Engineer: The surface this minibinder covers belongs to a pyridoxamine 5'-phosphate oxidase-related FMN-binding protein from Desulfonatronovibrionaceae.

The target sequence is: MLETIKEIIHQNDLAVLATSHEDRPHCSLMAYVPDSDCTRIYLLTLKDSRKFANISRNPYVSLLVDTRDPHEPRKDYKALTISGTCAPADTTEQEKLRQDMVKQHPQLKELADKPDCVLLVVNINSFLLLDGVSTAHYIELDDQTAR

The 66-residue starting binder is: MSEEEIQKAEAKAFIILLKEALKKKGSPEFARKAQEVIDYFEKNGYDKELVKKARDLLIVYMQAYF

Structure prediction before any mutation:
Amino acid sequence: MLETIKEIIHQNDLAVLATSHEDRPHCSLMAYVPDSDCTRIYLLTLKDSRKFANISRNPYVSLLVDTRDPHEPRKDYKALTISGTCAPADTTEQEKLRQDMVKQHPQLKELADKPDCVLLVVNINSFLLLDGVSTAHYIELDDQTAR
Amino acid sequence: MSEEEIQKAEAKAFIILLKEALKKKGSPEFARKAQEVIDYFEKNGYDKELVKKARDLLIVYMQAYF
Repeated sequence: MLETIKEIIHQNDLAVLATSHEDRPHCSLMAYVPDSDCTRIYLLTLKDSRKFANISRNPYVSLLVDTRDPHEPRKDYKALTISGTCAPADTTEQEKLRQDMVKQHPQLKELADKPDCVLLVVNINSFLLLDGVSTAHYIELDDQTAR
Repeated sequence: MSEEEIQKAEAKAFIILLKEALKKKGSPEFARKAQEVIDYFEKNGYDKELVKKARDLLIVYMQAYF
């Protein structure tokens, strides 16, 4: 099952990022890149964005990767919820990781080149995969983050 | 110039405009108008690769500023 989750993550390039502050949620559509083991998700934004302000006060986030396709039967739809904590990457990692993201997503180049760009790392705690209408799979990645 | 060549030039010019907008500041009004322009390109048969590139840049604009 974890292999199926990793395939979904690698085969898609957009996720909805959910952040919050003071019970006020914010959703944004984000291009992302996983690390090779799918234990981290990398994102780019600007320091003035609502999502950056939110994570600076509350690091808990969720990502939704949605495979819905109107040309496919609903029973084949998958929805992957990724739960974790989000923080800026260390300055020593940021330049290399930004270059890797732009290589995978060339449209990110203009954003990555901005001086107020920040690379965010989501450290993954758990996956919830909804496979079709009625099947759910839940996986936690780290004993230290298990609740 | 053929209609197809004019349409490609318009889409390429708009892609340049999106890249320039990414260098400035976030505007919800610009994002809304950009979506309308991209929808127009798609409905009127503009080059699919250029329409996709413009849509990808608009998504990047929104993830950057909002």

How do they meet?

Analyst: The site combines target strands, bearing L14, L29, M30, A31, L44, T45 and L46, with a helical stretch bearing Q107, L108, E110 and L111, followed by K114 in a loop. The binder's third helix and terminal F66 make most of the contacts, while its first helix rests against target E110. All structures and binding changes here come from a model's predictions, not from measurement.

Engineer: What does A64G do?

Analyst: It is predicted to be beneficial, and it enters the parent sequence. In the third helix, alanine packs against target L46 and L111 while its backbone hydrogen-bonds to T45 and L46. Glycine gives up the packing but keeps both bonds, and binder Y65 gains packing against target K114. Removing the methyl group may let the backbone settle more comfortably against the strand.

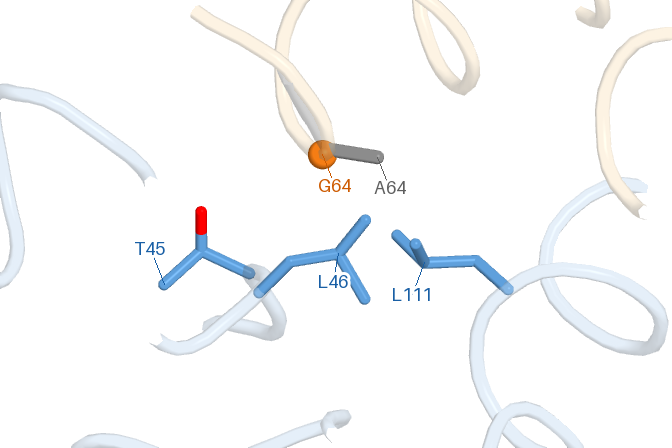
A64G beside target T45, L46 and L111, with the old side chain gray, the new one orange and target residues blue. Dashes in these pictures mark polar contacts in a single prediction; the discussion ignores those that don't recur across predictions.

Engineer: And I59M?

Analyst: The prediction is deleterious, so isoleucine stays. Both side chains reach from the third helix to target L14 and L29, so the contacts don't explain the difference. Possibly the stiffer, branched isoleucine suits these leucines better than flexible methionine.

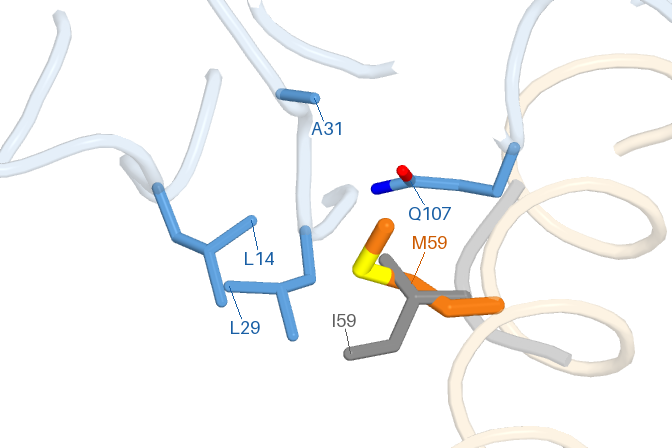
I59M with target L14, L29, A31 and Q107.

Engineer: How does L22E+K23Y fare?

Analyst: It is predicted to be strongly deleterious and is dropped. In the parent's first helix, L22 packs against target E110 and K23 grazes target K114. The mutant has no reliable placement on the target. A glutamate near E110 could be repelled, but the two mutations can't be separated.

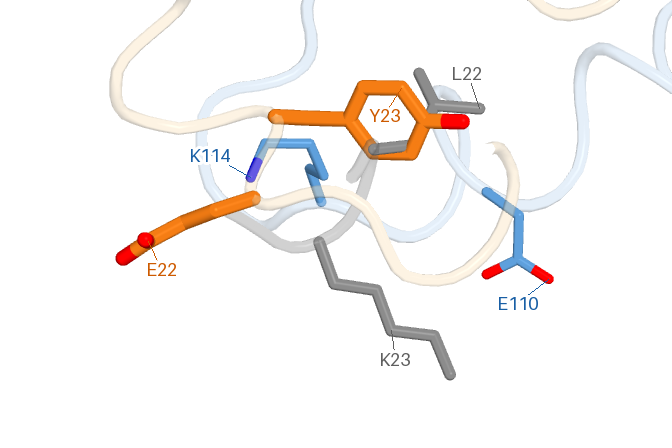
L22E+K23Y laid onto the parent's pose, with target E110 and K114.

Engineer: What about L57Y?

Analyst: This mutation is predicted to be beneficial and joins A64G in the parent sequence. In the current parent, this third-helix leucine only brushes target Q107, whereas tyrosine packs against it. The ring may offer the glutamine a broader surface, though that contact need not be the cause of the gain.

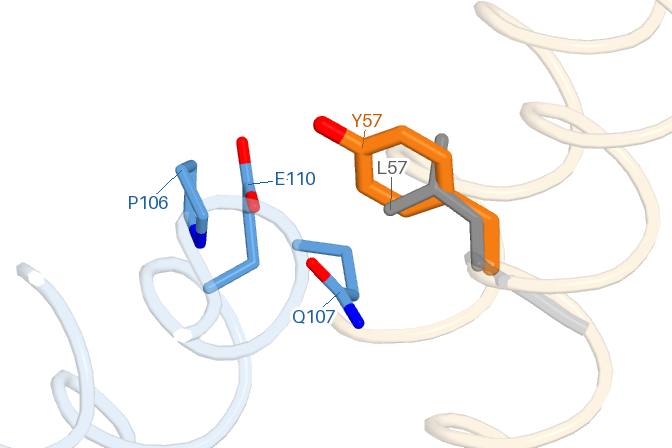
L57Y with target P106, Q107 and E110.

Engineer: What happens with V60D+G64I?

Analyst: A strongly deleterious effect is predicted, and the parent stands. Binder V60 normally nestles against target Q107, L108 and L111, with G64 bonded to the strand, but the model cannot dock this mutant with confidence. Charge beside two leucines and bulk beside the strand are both plausible causes.

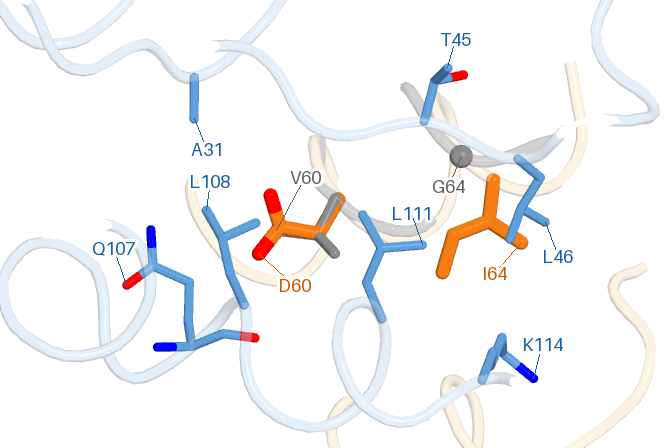
V60D+G64I with target A31, T45, L46, Q107, L108, L111 and K114.

Engineer: And Y57L+Q63Y?

Analyst: That pair is predicted to be highly deleterious and is set aside. Binder Q63, in the third helix, packs against target M30 and L111 and hydrogen-bonds through its side chain to the backbone of A31 and L44. Tyrosine loses those bonds and packs against L29, M30, A31 and L108. Position 57 shifts from target Q107 to E110, and binder L22 and I59 lose their packing. The ring may displace the binder, although Y57L also undoes an earlier gain.

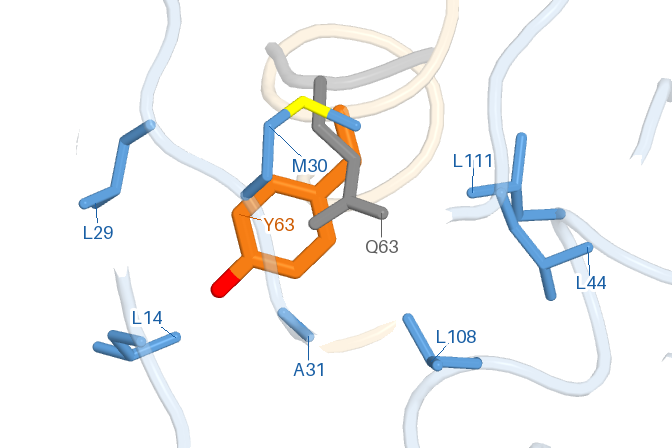
Q63Y with target L14, L29, M30, A31, L44, L108 and L111.

Engineer: What does Q63I+F66Y give?

Analyst: It comes out as deleterious in the prediction and is not kept. Isoleucine packs against target M30, A31, L108 and L111, but cannot make glutamine's side-chain hydrogen bonds. At the binder's tip, Y66 keeps the backbone bond to target H26 and loses the one to R50. Binder D56 and Y57 also leave target Q107. The added nonpolar packing apparently doesn't cover these losses.

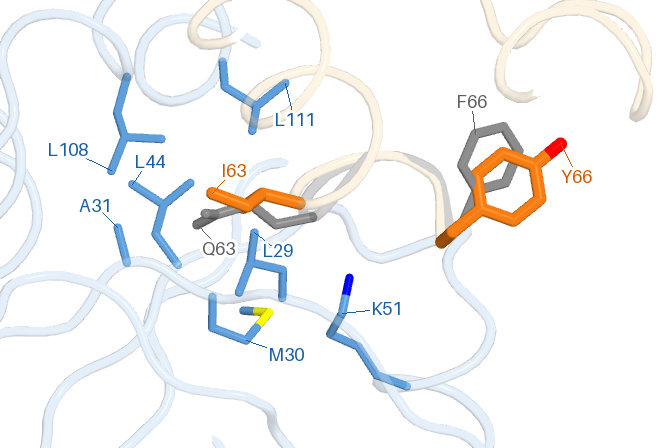
Q63I+F66Y with target L29, M30, A31, L44, K51, L108 and L111.

Engineer: How about Y57I+G64A?

Analyst: The mutant is predicted to be strongly deleterious, leaving the parent unchanged. I57 hardly reaches target Q107. A64 regains packing against target L46 and L111 but loses the backbone bond to T45. This agrees with the earlier preference for glycine, though I57 may contribute.

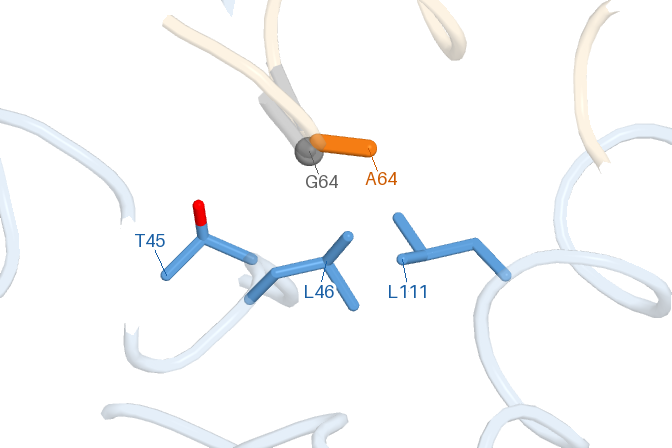
G64A with target T45, L46 and L111.

Engineer: And L22P+Y57H?

Analyst: Together they are predicted to be very deleterious, and neither is kept. In this parent, L22 packs against target E110 and bonds through its backbone to K114, while proline holds no lasting contact. H57 still packs against target Q107 and adds a hydrogen bond to E110, but binder G64 loses its bond to T45. Proline may distort the first helix, although its effect isn't isolated.

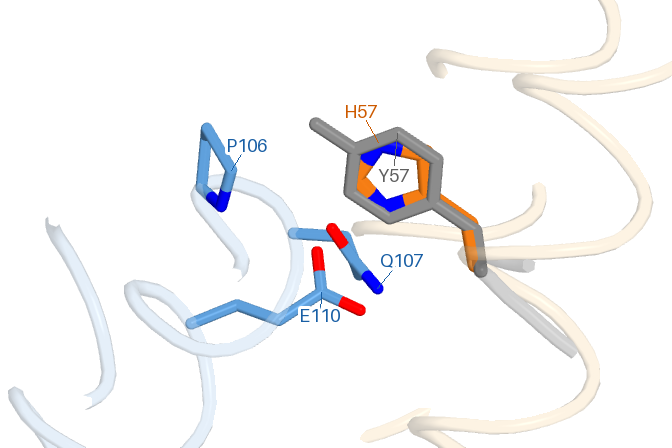
Y57H with target P106, Q107 and E110.

Engineer: What is the result for Q63S+F66Y?

Analyst: It is predicted to be neutral, so the parent stays. Serine loses the bonds to target A31 and L44 and the packing against L111, but still touches M30 and keeps its backbone bonds to T45 and K51. Y66 retains both of phenylalanine's backbone bonds. Elsewhere, binder G64 loses its T45 bond, K19 gains a salt bridge to target E110, and K23 gains a backbone bond to target K114. Those gains may offset the losses. Since the mutant with isoleucine also carries F66Y, serine looks the better tolerated at 63.

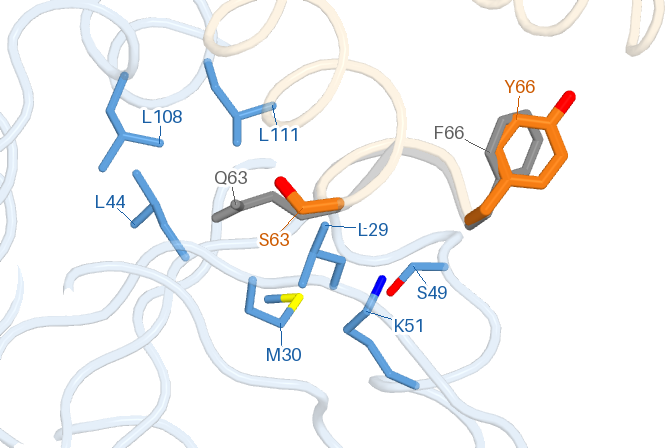
Q63S+F66Y with target L29, M30, L44, S49, K51, L108 and L111.

Engineer: And Q63Y+F66I?

Analyst: Here the prediction is strongly deleterious, and the pair is discarded. No dependable pose remains to show the bonds that binder Q63 makes to the strands, or that F66 makes to target H26 and R50. Both mutants with Y63 fare badly, which suggests crowding, but each carries another mutation.

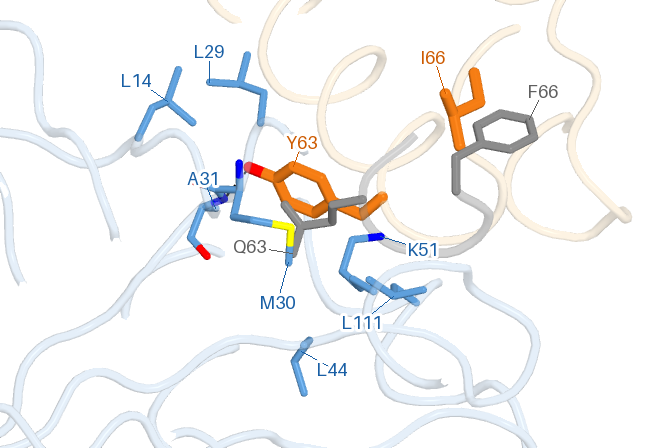
Q63Y+F66I with target L14, L29, M30, A31, L44, K51 and L111.

Engineer: What about G64L+Y65N?

Analyst: It is predicted to be severely deleterious and is not adopted. L64 loses the backbone bonds to target T45 and L46 and packs against K114 instead. Binder Y65 packs against target L46 and K114 and hydrogen-bonds to the latter, while asparagine trades all this for a bond to the backbone of target D48. Binder Q63 also loses its bonds to A31 and L44, so the helix end seems to be dislodged.

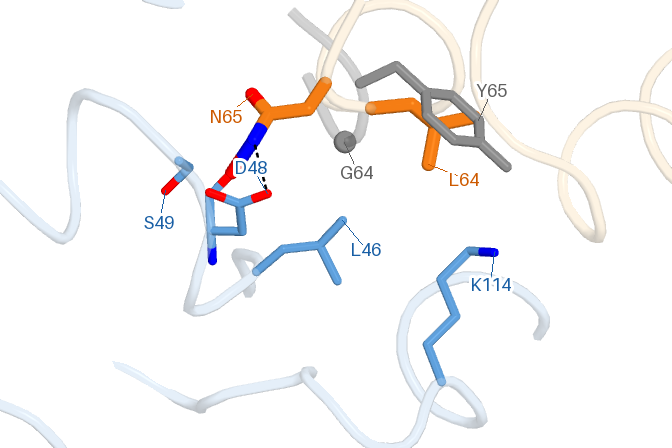
G64L+Y65N, with the old binder laid onto the new pose, beside target L46, D48, S49 and K114.

Engineer: What does Y57V do?

Analyst: The predicted effect is neutral, and tyrosine stays. Valine gives up the packing against target Q107 and has no persistent contact of its own. That packing therefore looks dispensable, and the contacts don't explain why tyrosine outperforms leucine yet only matches valine.

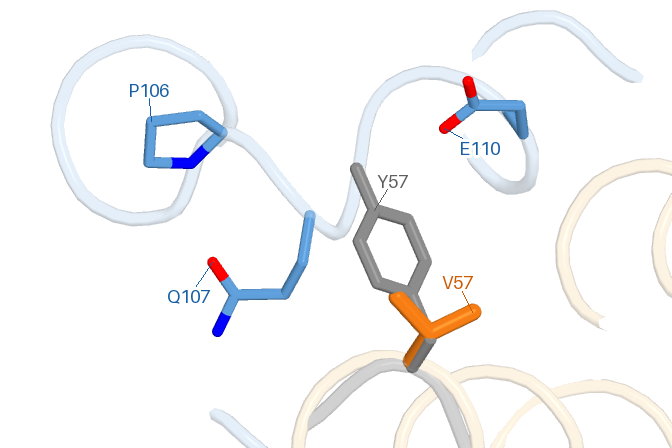
Y57V with target P106, Q107 and E110.

Engineer: And K24D?

Analyst: This charge reversal is predicted to be neutral and is not carried forward. The first-helix lysine only skims target K114, and aspartate makes no stable contact. The position is probably too peripheral for its charge to matter.

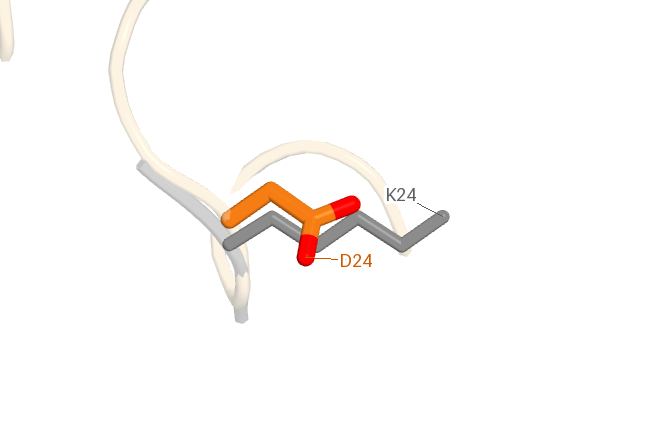
K24D, with no target residue close enough to be drawn.

Engineer: How does Q63S+G64I turn out?

Analyst: It is predicted to be strongly deleterious, so the parent is retained. I64 packs against target L46 and L111 but loses both of glycine's backbone bonds, and S63 keeps only its backbone bond to target K51. Binder Y65 leaves L46, and F66 loses its bond to R50. Serine is tolerated alongside F66Y, so bulk at 64 is the likelier cause.

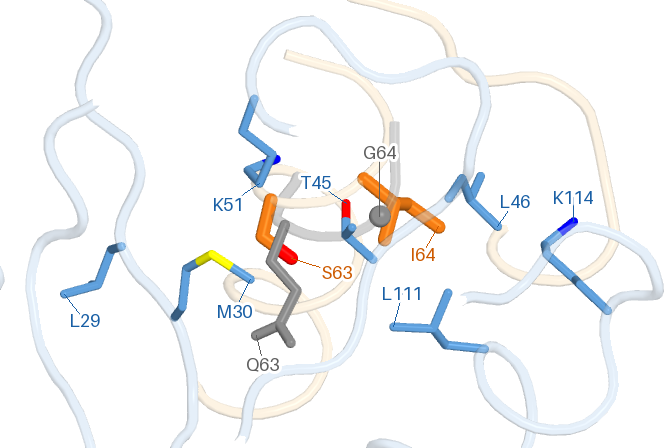
Q63S+G64I with target L29, M30, T45, L46, K51, L111 and K114.

Engineer: What about L22E+Y57W?

Analyst: The model predicts a strongly deleterious change, and it is rejected. Where leucine packs against target E110, E22 sets one negative charge near another. W57 leaves target Q107 and only grazes E110, while binder K19 loses its packing against E110 and Y65 its hydrogen bond to K114. Repulsion fits both mutants carrying E22, though neither tests it alone.

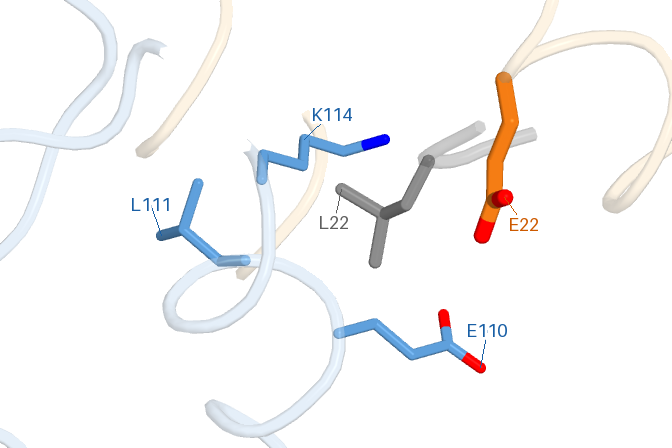
L22E with target E110, L111 and K114.

Engineer: And L22I+V60A?

Analyst: This pair is predicted to be beneficial, and both enter the parent sequence. I22 keeps the packing against target E110 and adds L111, while losing its backbone bond to K114, a residue that binder K23 now bonds to. A60 still touches target Q107 but gives up L108 and L111. The smaller residue may make room for the first helix to reach L111, but neither mutation can take the credit alone.

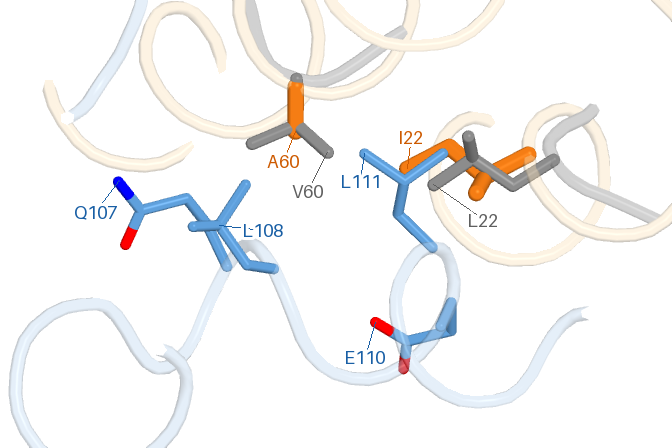
L22I+V60A with target Q107, L108, E110 and L111.

Engineer: What does K53E change?

Analyst: It is predicted to be neutral, so lysine remains. Neither side chain at this third-helix position stays in touch with the target, which probably explains the indifference to charge.

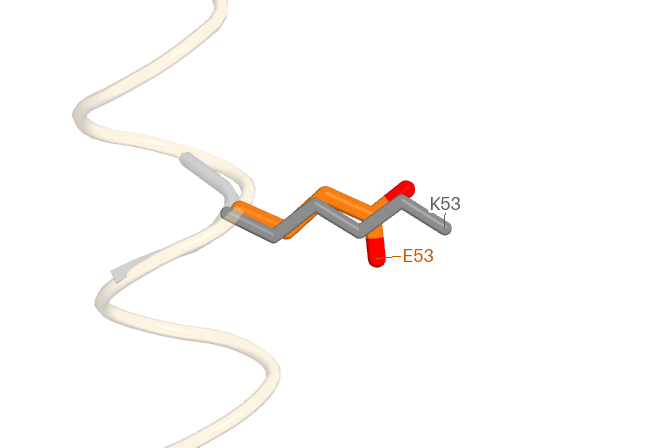
K53E, with no target residue close enough to be drawn.

Engineer: Which design is best overall?

Analyst: The one carrying L22I+L57Y+V60A+A64G, which is predicted to bind far better than the start and has a confidently modelled interface.

Its sequence is: MSEEEIQKAEAKAFIILLKEAIKKKGSPEFARKAQEVIDYFEKNGYDKELVKKARDYLIAYMQGYF

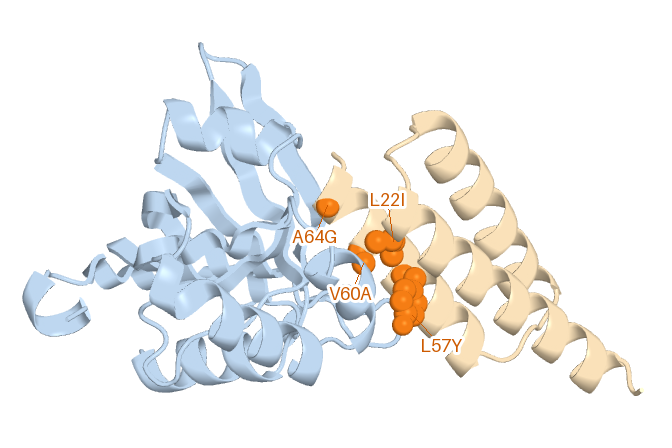
The whole final complex, with the target pale blue, the binder pale orange and the side chains that differ from the start as orange spheres.

Engineer: So what does this target want from a binder?

Analyst: The predictions favor a helix end fitted closely against the target's strands, with binder positions 63 to 66 hydrogen-bonding to target H26, A31, L44, T45, L46, R50 and K51, largely through their backbone. Glycine is preferred at 64. Glutamine suits 63, where serine is tolerated together with tyrosine at 66. The best design also keeps Y65 against target L46 and K114, and isoleucine is preferred to methionine at 59, against target L14 and L29.

Along the target's helix, the predictions favor nonpolar I22 against E110 and L111, paired with a small A60. Tyrosine at 57 lies against target Q107, though valine does about as well, and charge reversals at 24 and 53 make little difference. They argue against any side chain at 64, large or branched nonpolar residues at 63, negative charge at 22 or 60, and proline at 22, though most of these warnings rest on double mutants.